Mutations in a minibinder directed at the stress response protein NhaX

Target, NhaX from Ostreidae: MRTILIAMDSSENSLYAFKQYAEKFHQDDNYVIAAHCVHYTITNPEELITSTKDEEKIRKVFEEDEKRILSVLNDMEALLAENKISGEVVRLEGQPETSILAKAEEVQAAMIVMGSRGLGTIRRTILGSVSEYVLHHSHVPVMICKIKS

Starting minibinder, 66 residues: QLSKKERYERAKEIIPEQMPLLLENMSDEEAEGVEFYLPKALSEDGKLYRLTYRYSKENRGKLKIQ

Computed backbone of the complex, before any changes:
């Protein structure tokens, strides 16, 4: 059994990468770790807290973030089920670049699958800089899936 | 634990094992959009090696090490 780590966010690029893997590369003896790097609106809440009202506002921001994150994770669970892929969905916290690599070591992933940056005007996707970092620092092969224009 | 060299050679084997079985069924356009990288952190010389799948009528879906 080989473990495949697929890095996903809510972007069109990461969904494309998942679908390319599922349709073209997935083998029945592969186990997929579908990893979502979560983003919290507030990254250093203890530095911002100056009053009880600040704590309540911060808590509400975290609650909205959690709803959004759970929606993404549930969509990823649905993708695994729809494609009959043996695997699980995991939440990664902290910087995406390092958390993806740390998870790959933890689960002994044989390969990392990622999307490339999107086809925007002049904007870079989040995966553009993250995938570049992973490419240079991974201890396992990295598969990059590009959307054709 | 595997040495750096052993992990590099193992990583080189994983990609060819997957690619030949799958790429025979991919269209030329689909295969062109997939790239595989061997990490520079594993190489003894510190270089990033790219196993890029490039499709052209001349190359016929072969992996290249760069």
């Amino acid at each position: 059994m080989r473990t495949i780590l697929i890095a996903m966010d809510s972007s069109e690029n990461s969904l494309y990468a998942f679908k390319q893997y599922a349709e073209k590369f997935h083998q029945d003896d592969n186990y997929v770790i579908a990893a979502h790097c979560v983003h919290y609106t507030i990254t250093n809440p203890e530095e911002l807290i100056t009053s009880t009202k600040d704590e309540e506002k911060i808590r509400k921001v975290f609650e909205e973030d959690e709803k959004r994150i759970l929606s993404v994770l549930n969509d990823m669970e649905a993708l695994l089920a729809e494609n009959k892929i043996s695997g699980e969905v995991v939440r990664l916290e902290g910087q995406p670049e390092t958390s993806i690599l740390a998870k790959a070591e933890e689960v002994q992933a044989a390969m990392i699958v990622m999307g490339s940056r999107g086809l925007g005007t002049i904007r870079r996707t989040i995966l553009g800089s993250v995938s570049e970092y992973v490419l240079h620092h991974s201890h396992v092969p990295v598969m990059i899936c590009k959307i054709k224009s | 634990q595997l040495s750096k060299k052993e992990r590099y050679e193992r990583a080189k084997e994983i990609i060819p094992e997957q690619m030949p079985l799958l790429l025979e069924n991919m269209s030329d356009e689909e295969a062109e959009g997939v790239e595989f990288y061997l990490p520079k952190a594993l190489s003894e010389d510190g270089k990033l090696y790219r196993l890029t799948y490039r499709y052209s009528k001349e190359n016929r879906g072969k992996l290249k090490i760069q």

The site comprised a target strand running from Val142 to Lys146, the preceding loop around His139 and Pro141, and a helix bearing Lys24 and Phe25. In the starting design, binder residues 33 to 37 paired with that strand through backbone hydrogen bonds, while the binder's first helix lay against target Phe25, Ala110 and Pro141. Every structure and binding outcome described here was computed rather than measured. Each variant was made from, and compared with, the best design at that point, called the incumbent.

Our calculations indicated that p.Glu32Lys disfavored complex formation. Glu32, in the binder's second helix, had formed a salt bridge with target Lys148, and the lysine variant could not be placed reliably on the target. Replacing an attractive charge pair with two positive charges was a plausible cause, and the starting design was retained.

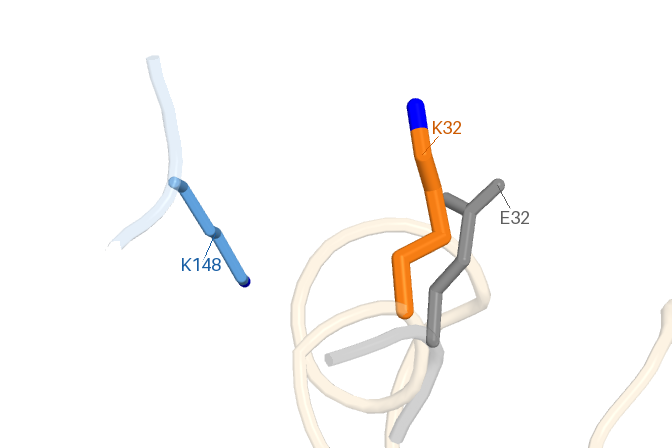
Binder p.Glu32Lys beside target Lys148, with the old side chain gray, the new one orange and the target blue. Here and below, any dashes link polar atoms that lie close in one sampled model; the text goes by what most predictions agree on, which may be fewer bonds.

In models of the complex, the p.Gln18Val variant bound far more favorably than the incumbent. Gln18, in the binder's first helix, had hydrogen-bonded to target Gln27, whereas valine rested against target Phe25. Binder Leu21 also reached Phe25 and binder Asn25 gained a backbone hydrogen bond to target Lys24, although binder Val34 lost contact with Phe25. The aromatic ring apparently suited a nonpolar neighbor. This variant became the incumbent.

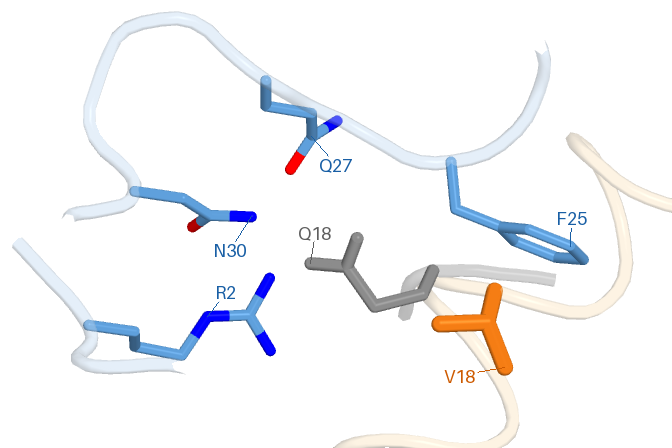
Binder p.Gln18Val with target Arg2, Phe25, Gln27 and Asn30.

The complex formed by the binder bearing p.Gly33Pro was predicted to be far looser than the incumbent's. Binder Gly33, at the end of the second helix, had shared a backbone hydrogen bond with target Lys146, and no dependable arrangement emerged with proline. Proline adds bulk, restricts the backbone and lacks an amide hydrogen, any of which could have disturbed the entry into the paired strand.

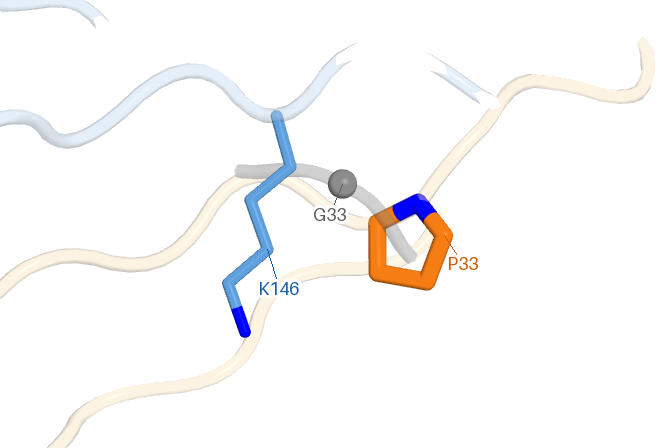
Binder p.Gly33Pro beside target Lys146.

When p.Val18Met was introduced, the modelled complex was tighter. Methionine preserved the contact with target Phe25, while binder Ile14 exchanged target Met111 for Arg2. The longer, flexible side chain may have fitted this nonpolar surface better, and methionine also generally suits a helix better than valine. Met18 was carried forward.

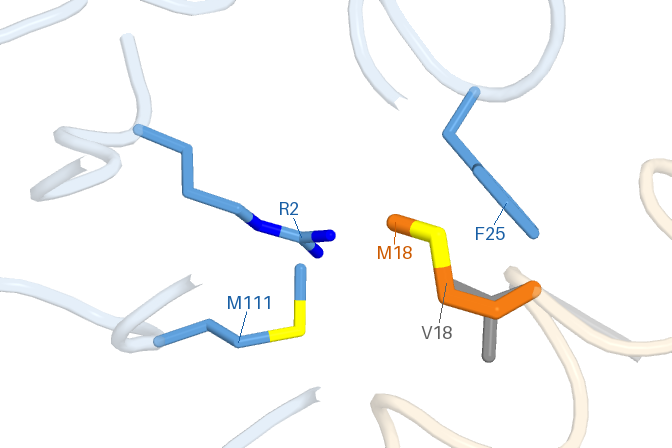
Binder p.Val18Met with target Arg2, Phe25 and Met111.

Edited by p.Leu22Lys, the binder was expected to bind much less strongly. Leu22, in its first helix, had lain against target Phe25. Lysine instead touched target Lys24 and hydrogen-bonded to the backbone of target Glu23. That polar bond apparently did not repay the loss of nonpolar cover over the ring.

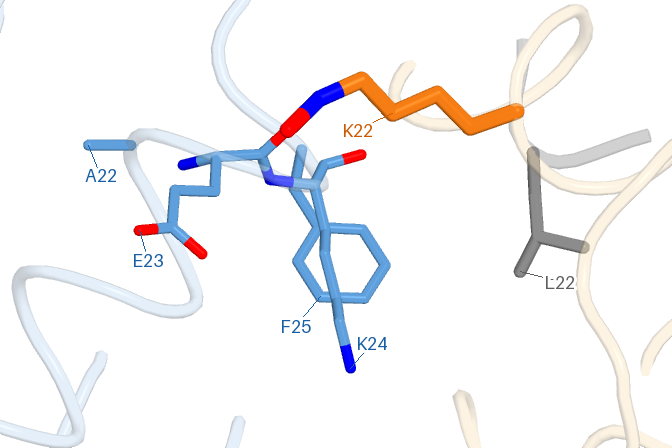
Binder p.Leu22Lys with target Glu23, Lys24 and Phe25, the old binder superimposed on the new pose.

The mutation p.Pro39Glu was predicted to strongly disfavor complex formation. Pro39, in the loop after the binder's first strand, had nestled against target His139, Val140 and Pro141. Glutamate hydrogen-bonded to target His136 instead, and binder Phe36 lost contact with target Phe25. The compact, rigid proline probably helped seat the two loops against each other.

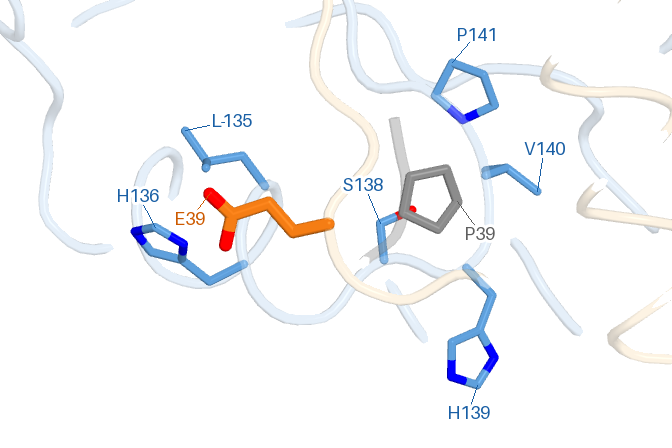
Binder p.Pro39Glu with target His136, His139, Val140 and Pro141.

Our calculations indicated that p.Phe36Tyr greatly disfavored complex formation. Phe36, on the binder's pairing strand, had sat among target Phe25, Met111 and Met143, and the tyrosine variant yielded no trustworthy pose. Tyrosine differs by only a hydroxyl, which may have found neither room nor a hydrogen-bond partner in these nonpolar surroundings.

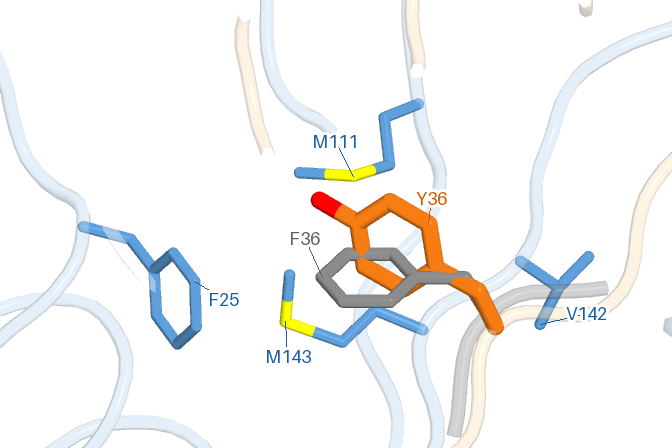
Binder p.Phe36Tyr with target Phe25, Met111, Val142 and Met143.

In the modelled complex, the p.Glu30Leu variant bound far less favorably than the incumbent. Glu30, in the binder's second helix, had formed a salt bridge with target Lys24. With leucine, the binder's placement was uncertain, so no new contacts could be assigned. A hydrophobic side chain may have been ill suited to this polar position.

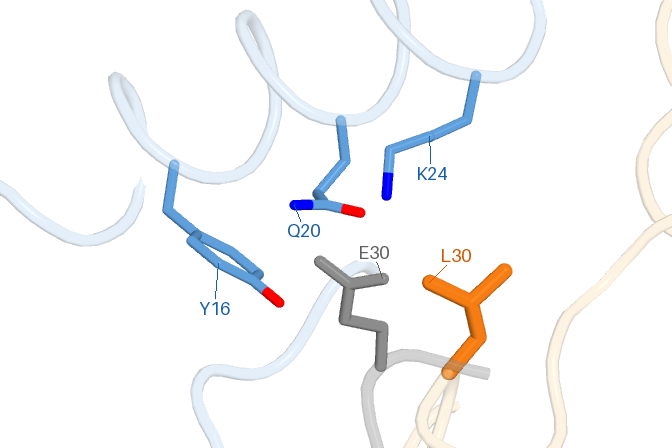
Binder p.Glu30Leu with target Tyr16, Gln20 and Lys24, the variant superimposed on the earlier design's pose.

The complex formed by the binder bearing p.Pro16Glu+p.Pro20Lys was predicted to be far tighter than the incumbent's. Neither position, both in the first helix, touched the target consistently before or after. Nearby, binder Ile14 moved onto target Ala110 and Met111, and binder Ile15 met target Pro141 as binder Ile14 and Leu38 left it. Because proline interrupts helical hydrogen bonding, the replacements may have let the helix present its nonpolar face better. Their separate contributions were not resolved, and both were carried forward.

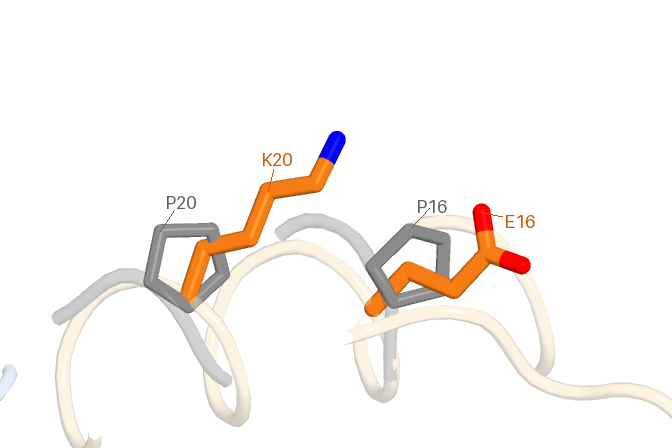
Binder p.Pro16Glu+p.Pro20Lys, with no target residue near enough to be drawn.

When p.Ala11Leu was introduced, the computed complex was weaker. Both side chains touched target Pro141 from the first helix, but with leucine, binder Ile14 lost target Ala110 and Met111, and binder Met18 lost target Met143. The larger residue may have propped the helix away from the surface, outweighing a regained contact between binder Leu38 and Pro141.

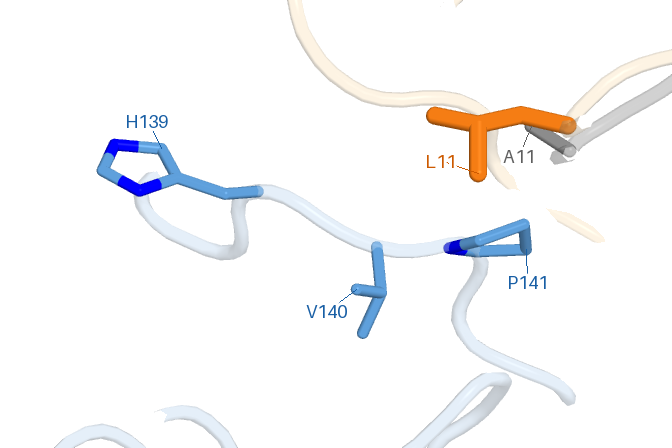
Binder p.Ala11Leu with target His139, Val140 and Pro141.

Edited by p.Ala41Asn, the binder was expected to bind about as strongly as before. This loop position rested against target His139 with either side chain, and binder Pro39 gained a contact with target Pro141. The amide appeared to be tolerated without benefit, and alanine was kept.

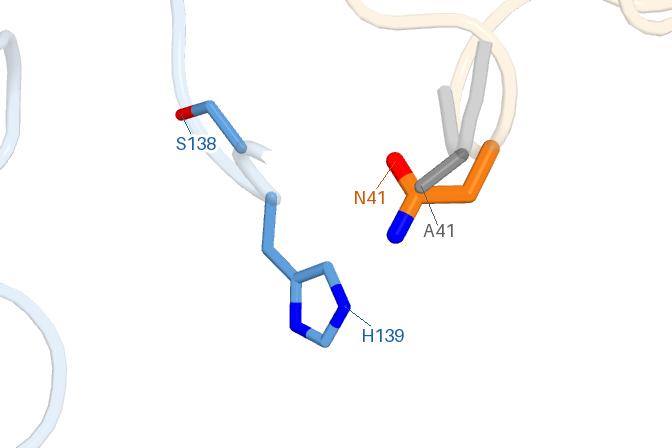
Binder p.Ala41Asn with target Ser138 and His139.

The pair p.Val34Leu+p.Pro39Tyr was predicted to strongly disfavor complex formation. On the binder strand, leucine kept valine's contacts with target Phe25 and Met143 and added Cys145. In the loop, tyrosine lay against target Leu135 and His136 instead of Ser138 and Val140, while binder Leu48 and Lys40 lost their respective contacts with Leu135 and His136. Disruption of the loop would agree with the earlier glutamate result, but the effect of Leu34 was not isolated.

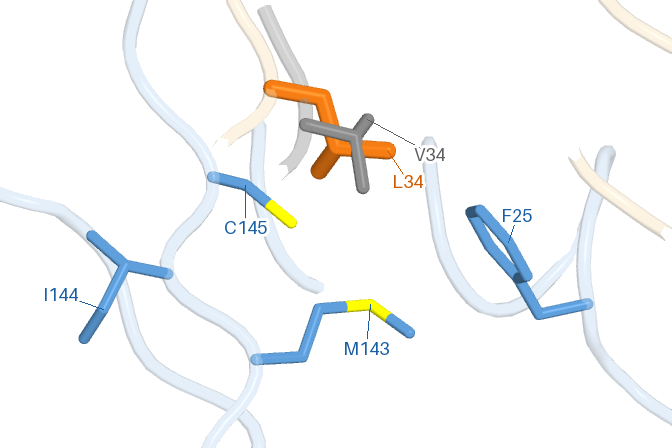
Binder p.Val34Leu with target Phe25, Met143, Ile144 and Cys145.

Our calculations indicated that p.Met26Ile+p.Lys40Leu greatly disfavored complex formation. Binder Met26, in the loop between the helices, had spanned target Lys24 and Phe25, whereas isoleucine reached only Lys24. Binder loop residue 40 switched from target His136 to His139, and binder Asn25 lost its backbone hydrogen bond to Lys24. Reduced cover of Phe25 may have contributed, although neither mutation was tested alone.

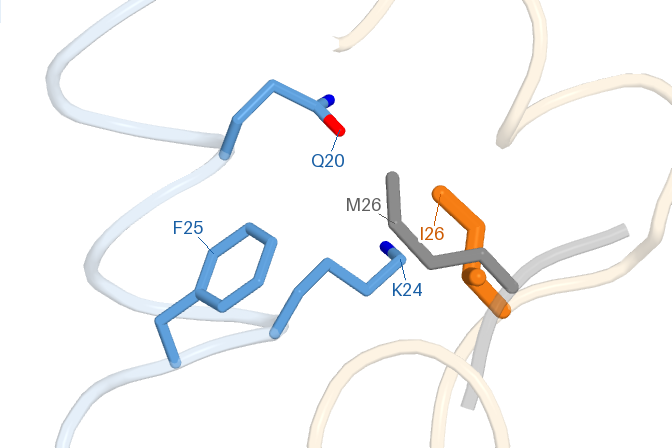
Binder p.Met26Ile with target Gln20, Lys24 and Phe25.

In models of the complex, the p.Glu17Asn variant bound about as favorably as the incumbent. The salt bridge from this first-helix position to target Arg2 became a hydrogen bond, suggesting that a neutral polar partner was sufficient for the arginine. Glu17 was retained.

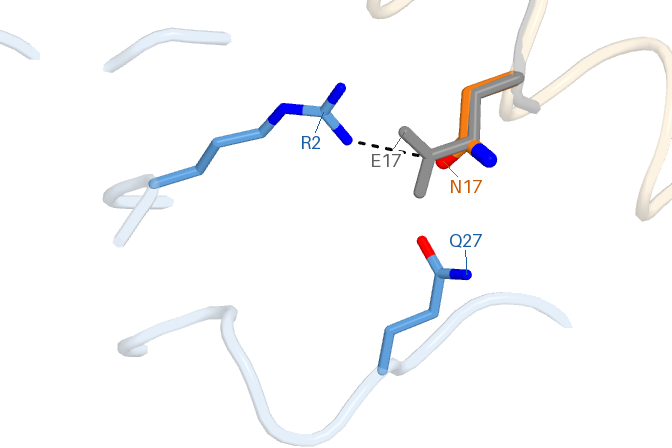
Binder p.Glu17Asn with target Arg2 and Gln27.

The complex formed by the binder bearing p.Pro39Arg was predicted to be far looser than the incumbent's. Arginine hydrogen-bonded to target His139 but gave up proline's contacts with target Ser138 and Val140. Farther away, binder Ile14 lost target Arg2 and Met111, and binder Val34 lost target Phe25. As both charges fared poorly here, proline's shape and rigidity seemed to be what mattered.

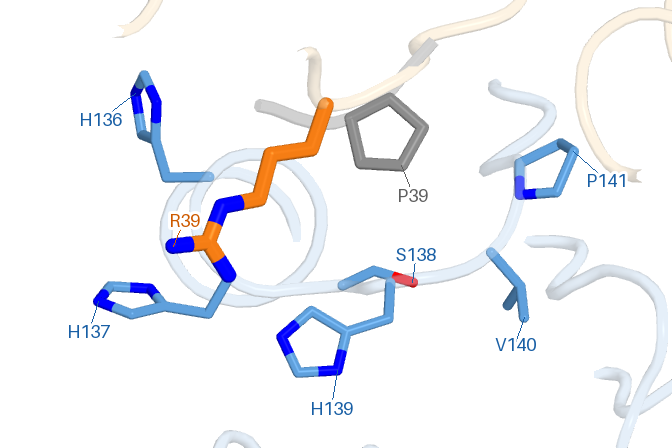
Binder p.Pro39Arg with target His136, Ser138, His139 and Val140.

When p.Glu30Trp+p.Lys40Leu was introduced, the modelled complex was much weaker. Tryptophan only grazed target Phe25 in place of the salt bridge to target Lys24, and leucine made no persistent contact where lysine had met target His136. The binder shifted, and its Ala11 and Ile14 lost contacts. Both positions had featured in earlier unfavorable variants, so either mutation could have contributed.

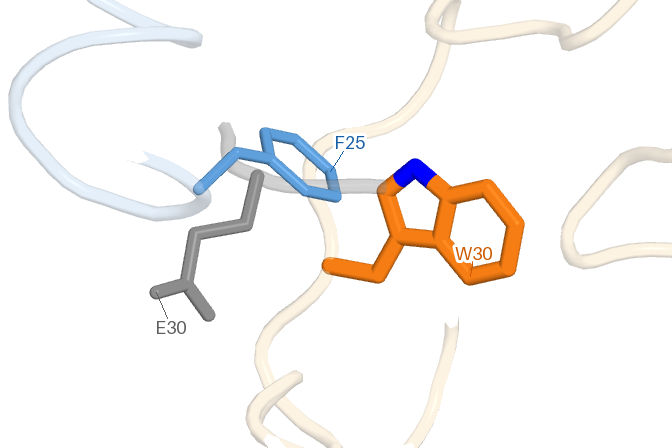
Binder p.Glu30Trp with target Phe25, the old binder superimposed on the new pose.

Edited by p.Gly33Gln, the binder was expected to bind far less strongly. Glutamine kept the backbone hydrogen bond to target Lys146 and added packing against Lys146 and Lys148. However, binder Ile14, Pro39 and Ala41 lost target Arg2, Ser138 and His139, respectively. Together with the proline result, this suggested that glycine's small size or backbone freedom helped the rest of the interface settle.

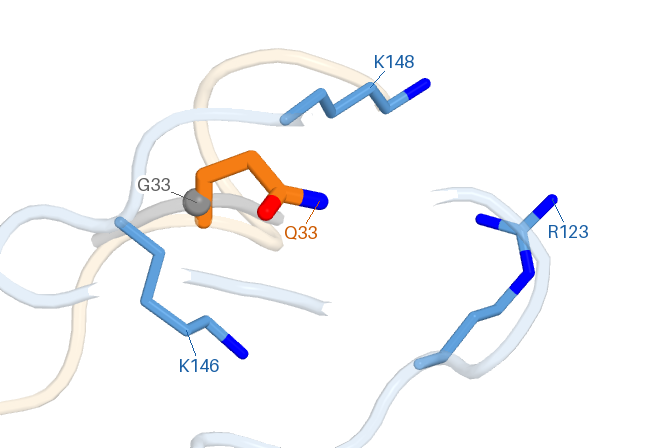
Binder p.Gly33Gln with target Arg123, Lys146 and Lys148.

The mutation p.Glu30Gln was predicted to leave complex formation essentially unaffected. Glutamine only brushed target Lys24, so the salt bridge appeared dispensable. Set beside the leucine and tryptophan variants, this pointed to a preference for a polar side chain of similar size, charged or not. The incumbent was kept.

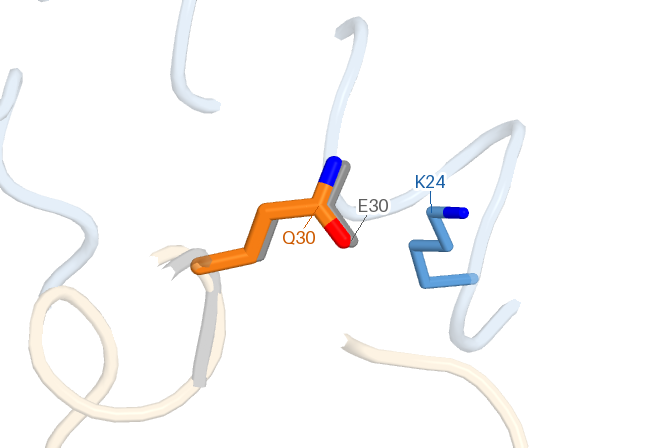
Binder p.Glu30Gln beside target Lys24.

The best design overall carried p.Pro16Glu+p.Gln18Met+p.Pro20Lys. It was predicted to bind far more favorably than the starting design, with a confidently modelled interface.

Final sequence: QLSKKERYERAKEIIEEMMKLLLENMSDEEAEGVEFYLPKALSEDGKLYRLTYRYSKENRGKLKIQ

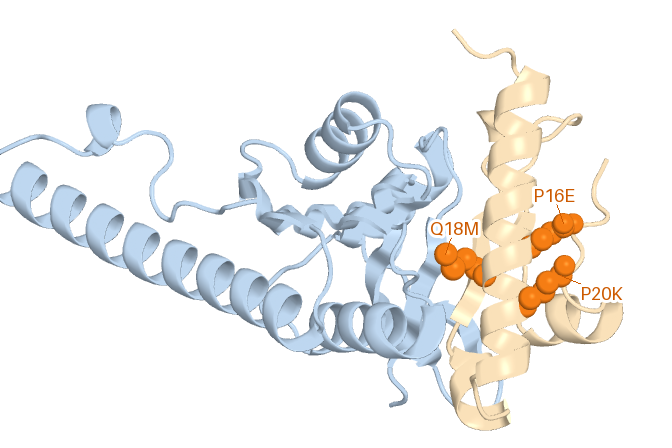
The whole final complex, with the target pale blue, the binder pale orange and the side chains that differ from the start as orange spheres.

Taken together, the predictions favored a binder that paired its backbone with target Val142, Ile144 and Lys146 and covered the adjacent Phe25, Met111 and Met143 with nonpolar side chains. Binder Ile14, Met18, Leu21, Leu22, Met26, Val34 and Phe36 supplied that cover, with methionine the best residue tried at position 18. They also favored a first helix without prolines at 16 and 20, a small residue at 11, glycine at 33 and proline at 39. Positions 17 and 30 accepted neutral polar residues in place of glutamate. The predictions argued against polar groups at 22 or 36, a positive charge at 32 facing target Lys148, and a hydrophobic residue at 30. New local contacts were generally a poor trade when they came with the loss of established packing elsewhere.